The target was a heme-binding protein from an Acidimicrobiia bacterium.

Target sequence: MSRYEQPEYEVVAEGDRYEIRRYRPYLVAETTVVGDADSAGSVAFRRLAGFIFGGNSAEQKMNMTIPVTRQAVGEDRQRYRFVMERSFSESDLPQPLDDTVTIIRVPGGYYAARRYRGNRDERRFRRMEAALLEDLGQDGIEIAGAAQSAVYSGPMTPPMLRHNEVLIPVEWDSSAKKQTST

Starting minibinder sequence: SEIARRLEEDYEELLELAHQFLYQAGLGHVVDGEENPEMTPEEREEARRRYERMARESLEAIAEILARRYRAMQ

This is the structural model for those sequences.
């Protein structure tokens, strides 16, 4: 059974409703598409899959990873990211041939993560985001950026087992551990 | 052949990847194998049409990617 690679993190606070993770830095291939969450995915797929499957300076096929993330930018754009394998550095990663694809170094940092199962739609994502923001406010945890939708599962995973997350960047005092809200 | 085997593996991975991107739009018109009760019939039909359009576009992209991969393997 293969398990796709994902960005490395340490759980620094746990709870029933969410956890706080410290992510190490990692590379992503990123594209931003005009459209709403319900319409942009095929364009993003074409661009990023094209890069991963040889549309790059080395004509190299790269390995699959998880998650695929999406973040709304402004009123009419969606930013999609595909995680690059840890074995690449910025200097040896093949460069995109498509100028709509950009390699981004995501710095290390703290994120609140709320997992939920089942089929995803934008309404459900927004409900989970709102719940996470409420919990963070109750726990006194400061928000550091906009939420991202993360999808970890493919079509062969039964709906009740599909792994989805809301990820929100947060400020975190690394000198103290906290139990998150239940 | 070895080329055919590699293209078949690429196809399977491309389908899986496509679903991760399309799944960001969601299969919200269906919940647990049934119609989503939180949507009106009109909302469900619109969601179905959007998903089907994106699926067609993704299959077209897969075909283009595989054609390029085939040429690179020769």
């Amino acid at each position: 059974m293969s398990r796709y690679e994902q960005p490395e993190y340490e759980v620094v606070a746990e709870g029933d409703r969410y956890e706080i993770r410290r992510y190490r830095p990692y590379l992503v291939a990123e594209t931003t598409v005009v459209g709403d969450a319900d319409s942009a995915g095929s364009v993003a797929f074409r661009r990023l899959a094209g890069f991963i499957f040889g549309g790059n300076s080395a004509e190299q096929k790269m390995n699959m990873t998880i998650p695929v993330t999406r973040q709304a930018v402004g009123e009419d754009r969606q930013r999609y990211r595909f995680v690059m394998e840890r074995s690449f550095s910025e200097s040896d990663l093949p460069q995109p041939l498509d100028d709509t694809v950009t390699i981004i170094r995501v710095p290390g940092g703290y994120y609140a993560a709320r997992r939920y199962r089942g089929n995803r739609d934008e309404r459900r994502f927004r409900r989970m985001e709102a719940a996470l923001l409420e919990d963070l406010g109750q726990d006194g945890i400061e928000i550091a950026g906009a939420a991202q939708s993360a999808v970890y599962s493919g079509p062969m995973t039964p709906p009740m087992l599909r792994h989805n997350e809301v990820l929100i960047p947060v400020e975190w005092d690394s000198s103290a551990k906290k139990q998150t809200s239940t | 052949s070895e080329i055919a085997r590699r293209l078949e593996e690429d196809y399977e991975e491309l389908l899986e990847l496509a679903h991760q991107f399309l799944y960001q739009a969601g299969l919200g018109h269906v919940v647990d194998g049934e119609e989503n009760p939180e949507m009106t019939p009109e909302e469900r039909e619109e969601a179905r049409r959007r998903y089907e359009r994106m699926a067609r576009e993704s299959l077209e992209a897969i075909a283009e990617i595989l054609a390029r991969r085939y040429r690179a393997m020769q």

All structures and changes in binding described here were predicted by computation, and none was confirmed by measurement.

In the first trial, the F21A variant was predicted to bind less tightly than the starting design. F21, in the binder's first helix, had rested against a largely hydrophobic patch formed by the target's A44, F45, L48, V68 and Y80. Alanine reached only the target's G41. Removing the ring probably left this patch poorly covered, and the starting design remained the current lead.

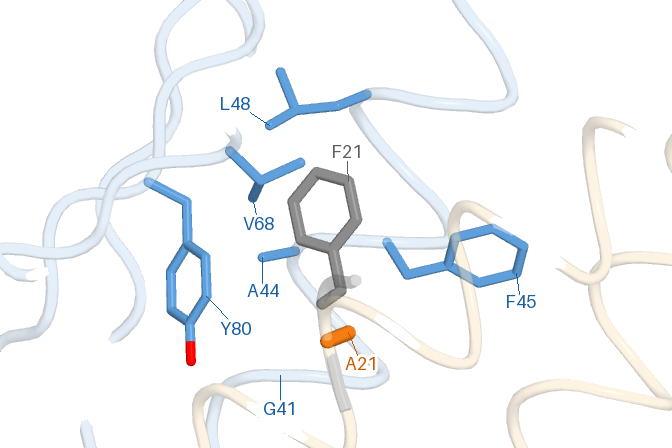
F21A near target residues G41, A44, F45, L48, V68 and Y80, with the old side chain in gray, the new one in orange and the target's residues in blue. Each close-up shows one of several predicted models, with close polar atoms joined by dashes; the discussion ignores those that don't recur across predictions.

Relative to the current lead, A72R made the design a better binder in the prediction. Alanine, near the end of the third helix, had no lasting contact with the target, whereas arginine reached the target's E59. Elsewhere, the binder's D32 and N36 gained hydrogen bonds to the target's N119 and D121, while its L14 lost contact with the target's F45. A long side chain can extend the rim of an interface, but these distant shifts left the source of the gain uncertain. A72R was carried forward.

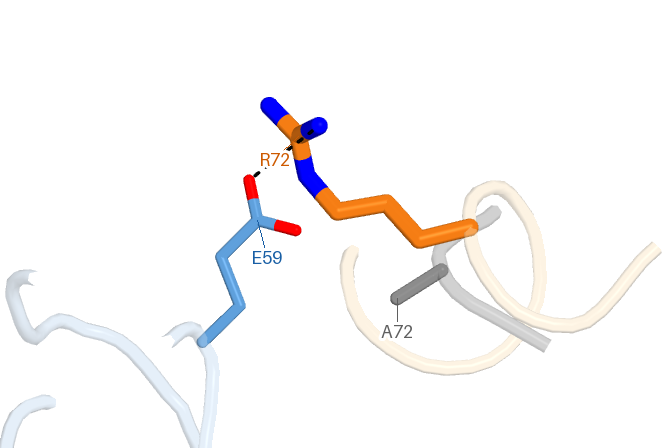
A72R beside the target's E59.

With A18R, the binder was computed to underperform the current lead. Both alanine and arginine at this first-helix position touched the target's F45, but the binder's F21 and M54 lost contact with the target's G41. A large, charged side chain probably fitted poorly beside the aromatic ring and disturbed the neighboring packing.

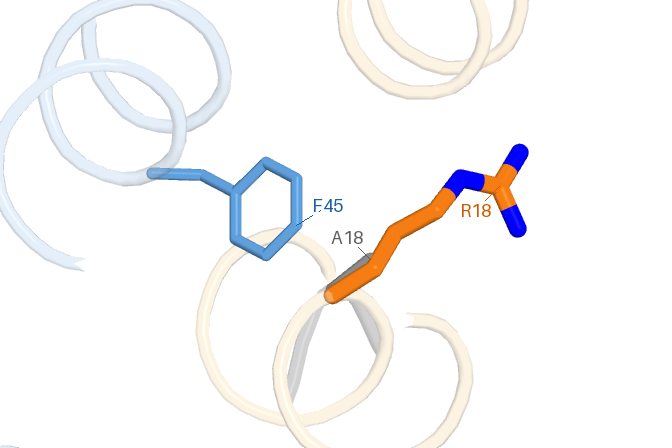
A18R beside the target's F45.

The D32F variant's modelled affinity sank below that of the current lead. D32, in the second helix, had formed a hydrogen bond with the target's N119 and a salt bridge with its R162, while also touching its P159. Phenylalanine lay against the target's P155, P159 and R162 but could make neither polar interaction. The added nonpolar contact apparently did not compensate for the lost carboxylate.

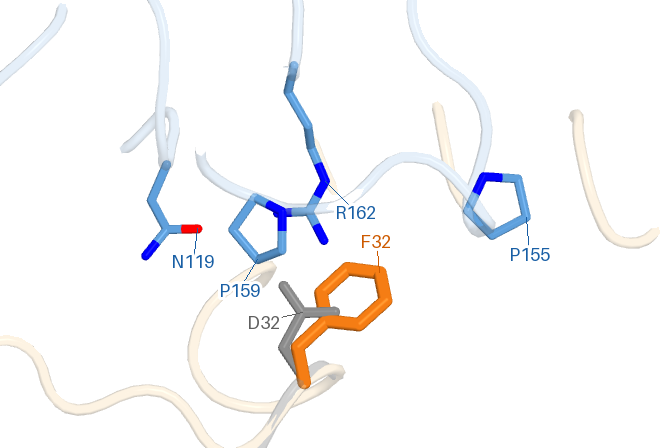
D32F with target residues N119, P155, P159 and R162.

According to the model, M39I impaired recognition of the target. Methionine, in a binder loop, had only grazed the target's R123, and isoleucine sat more firmly against it. However, the binder's D32 lost its hydrogen bond to the target's N119 and its contact with P159. The branched side chain may have reshaped the loop at the expense of nearby interactions.

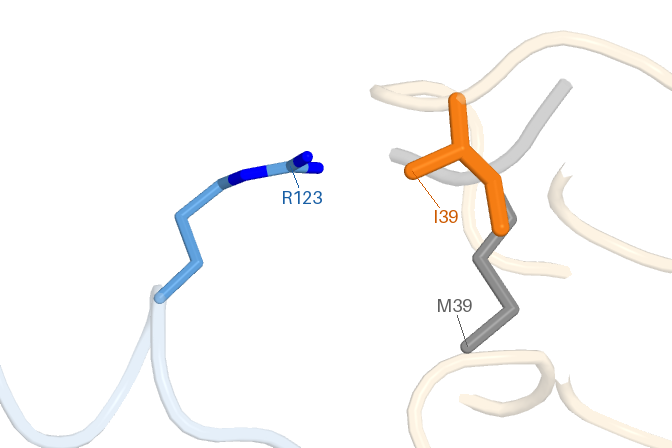
M39I beside the target's R123.

Predicted binding worsened with A25Y. Alanine, at the end of the first helix, had made only faint contact with the target. Tyrosine reached in among the target's T69, R70, Y80 and R120 and formed hydrogen bonds to the target backbone at V68, S149 and V151. Meanwhile, the binder's Y23 lost its hold on the target's G154 and R162. The binder's Q24 had already been using the same backbone at V68 and S149, so the bulky ring may have crowded an occupied site. More contacts did not mean a better design.

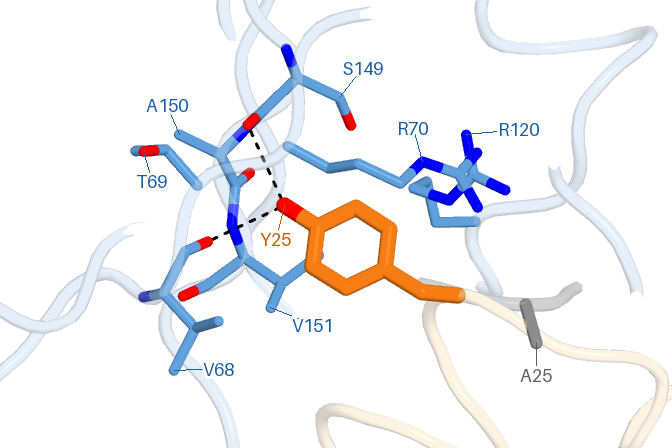
A25Y with target residues V68, T69, R70, R120, S149, A150 and V151.

The A61L variant was predicted to bind far less tightly than the current lead. Leucine at this third-helix position touched the same target residues as alanine, F45 and R46. Contacts were lost at widely separated sites, between the binder's F21, Y23 and E38 and the target's G41, G154 and R123, respectively. This suggested a snug spot where extra bulk pushed the whole binder out of position.

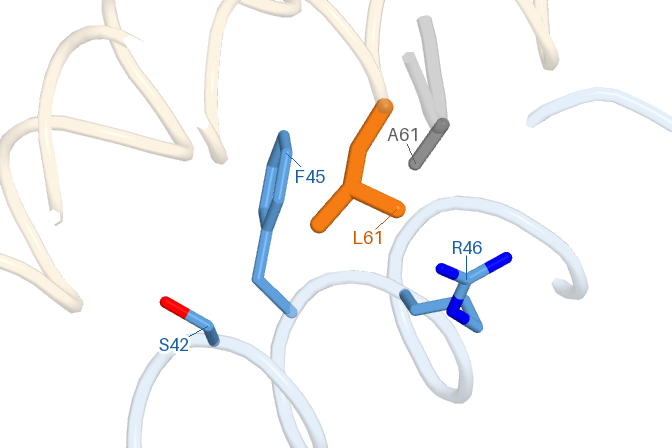
A61L with target residues S42, F45 and R46.

S58M, by the prediction, made the design a better binder than the current lead. Serine, about a turn from A61 in the third helix, had touched only the target's F45. Methionine kept that contact and extended to the target's S42, probably filling spare room with a flexible, nonpolar side chain suited to an aromatic neighbor. The backbone of the binder's Q24 also gained a hydrogen bond to the target's R70, although the binder's F21 and R69 lost contact with the target's L48 and F53. S58M joined A72R in the current lead.

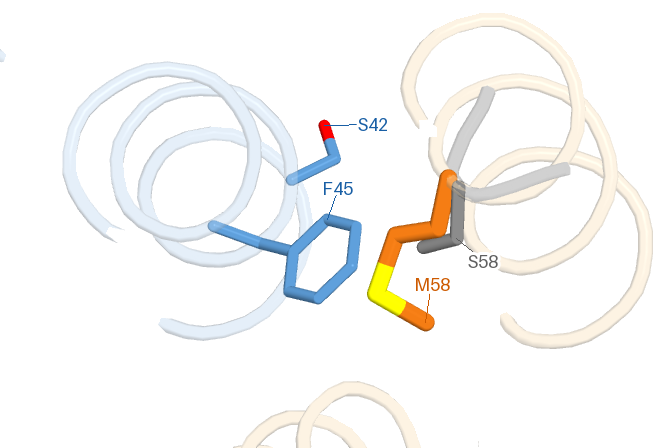
S58M with target residues S42 and F45.

With E16V, the binder was computed to perform like the current lead. Glutamate, in the first helix, had formed a hydrogen bond with the target's Y4 and lain against its P155. Valine gave up Y4, kept P155 and added the target's M64. The hydrogen bond seemed replaceable, but the mutation offered no clear advantage and was not kept.

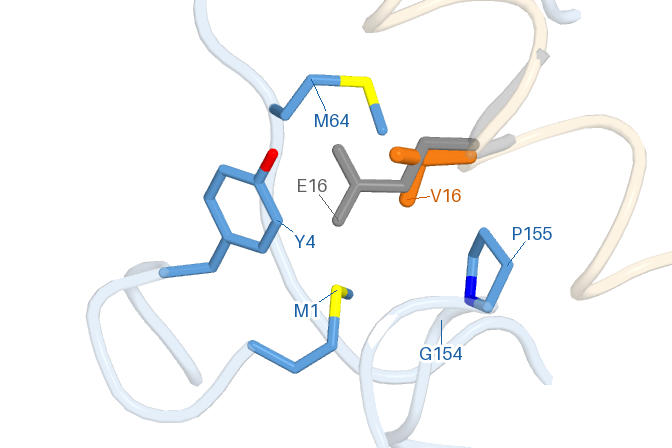
E16V with target residues M1, Y4, M64, G154 and P155.

The D10N variant's predicted affinity stayed about level with the current lead. Aspartate and asparagine, which are similar in shape, both touched the target's F53 from the first helix. The negative charge therefore appeared unimportant here. The new backbone hydrogen bond from the binder's Q24 to the target's R70 disappeared without evident cost.

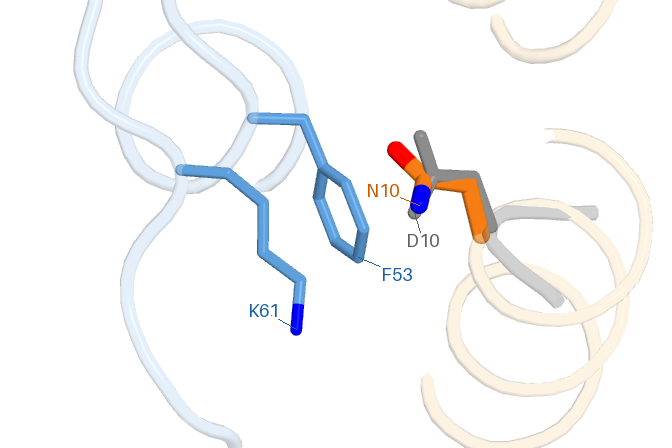
D10N with target residues F53 and K61.

In the model, F21R severely impaired recognition of the target. Arginine retained the target's G41 and Y80 but lost its A44, F45 and V68, and the binder's L17 also came away from the target's A49. Placing a charge in such nonpolar surroundings was probably costly. Together with F21A, this suggested that the position needed both bulk and hydrophobic character.

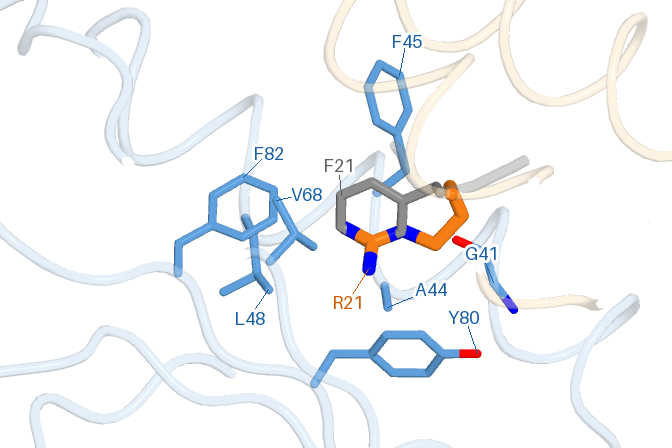
F21R with target residues G41, A44, F45, L48, V68, Y80 and F82.

Predicted binding held steady with E38S. Glutamate, in a binder loop, had formed salt bridges with the target's R123 and R127, whereas serine merely brushed R123. Salt bridges exposed to water often contribute little, which may explain why these could be spared. The current lead kept its glutamate.

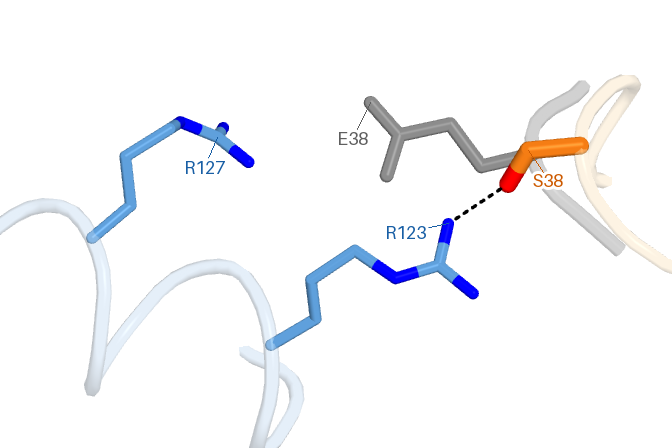
E38S with target residues R123 and R127.

The E16R variant was expected to bind about as tightly as the current lead. Arginine preserved the hydrogen bond to the target's Y4 and the contact with P155, and it also reached G154 and the backbone of Y152. The binder's L17, however, lost the target's M64. With acidic, nonpolar and basic residues all faring alike, position 16 appeared permissive.

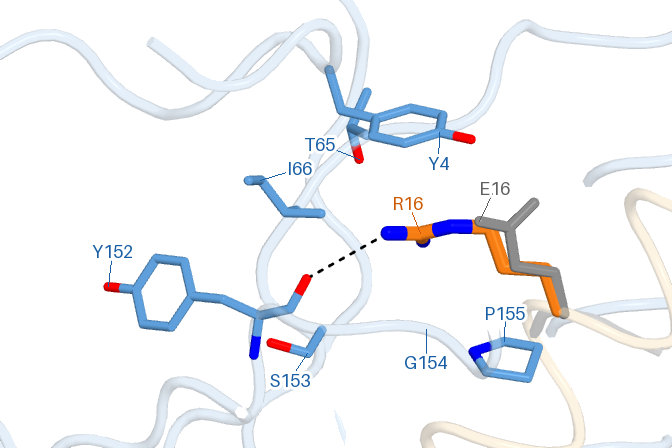
E16R with target residues Y4, T65, I66, Y152, S153, G154 and P155.

Relative to the current lead, E60A gave a roughly equivalent binder in the prediction. This third-helix glutamate had only skimmed the target's R46, and alanine made no persistent contact. There was apparently little to lose, and the mutation was not adopted.

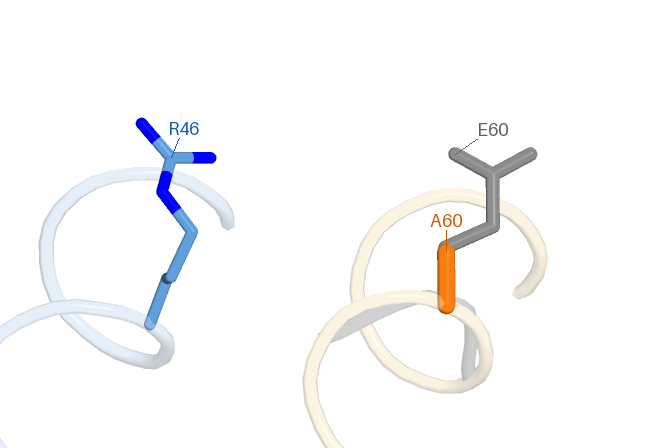
E60A near the target's R46.

With R72Y, the binder was computed to perform much like the current lead. Arginine had by then formed a salt bridge with the target's E59, while tyrosine found no stable partner. That salt bridge was therefore unlikely to account for the earlier gain from A72R, and the contacts did not explain why tyrosine served equally well. R72 was retained.

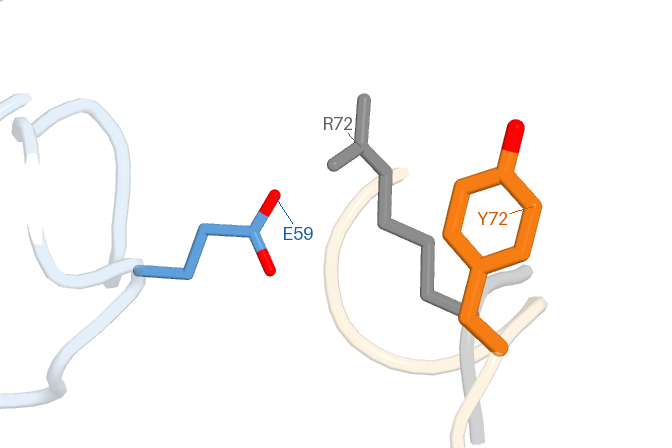
R72Y near the target's E59.

The Q20R variant's modelled affinity remained close to that of the current lead. Glutamine, in the first helix, had rested on the target's V68 and V151. Arginine kept both, reached the target's Y4 and formed a hydrogen bond to the backbone of its T65. The additions may have been offset by the cost of confining a long, charged side chain, and the mutation was not kept.

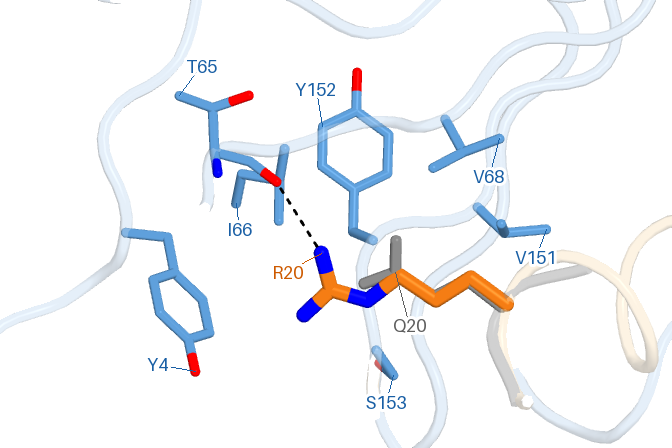
Q20R with target residues Y4, T65, I66, V68, V151, Y152 and S153.

The best design overall was S58M/A72R, which was predicted to bind far better than the starting design.

Final sequence: SEIARRLEEDYEELLELAHQFLYQAGLGHVVDGEENPEMTPEEREEARRRYERMAREMLEAIAEILARRYRRMQ

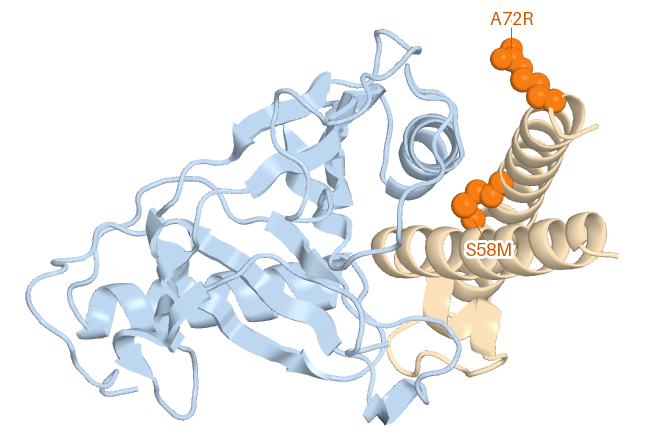
The whole final complex, with the target in pale blue, the binder in pale orange and the side chains that differ from the start as orange spheres.

For this target, the predictions favored a closely fitted hydrophobic core around its F45. The binder needed a large nonpolar side chain such as phenylalanine at position 21, benefited from methionine at 58, and did best with alanine at 18, 25 and 61. The binder's L17, I62 and I65 added nonpolar contacts and its Q24 formed hydrogen bonds to the target's strands, although these positions were never varied.

At the edges, the predictions favored aspartate at binder position 32, facing the target's N119 and R162, and methionine over isoleucine at 39. Arginine or tyrosine was preferable to alanine at 72, while positions 10, 16, 20, 38 and 60 tolerated the mutations tried. The changes to avoid were shrinking or charging position 21, removing the carboxylate at 32 in favor of a ring, and forcing bulk into the places where alanine already fitted, especially position 61.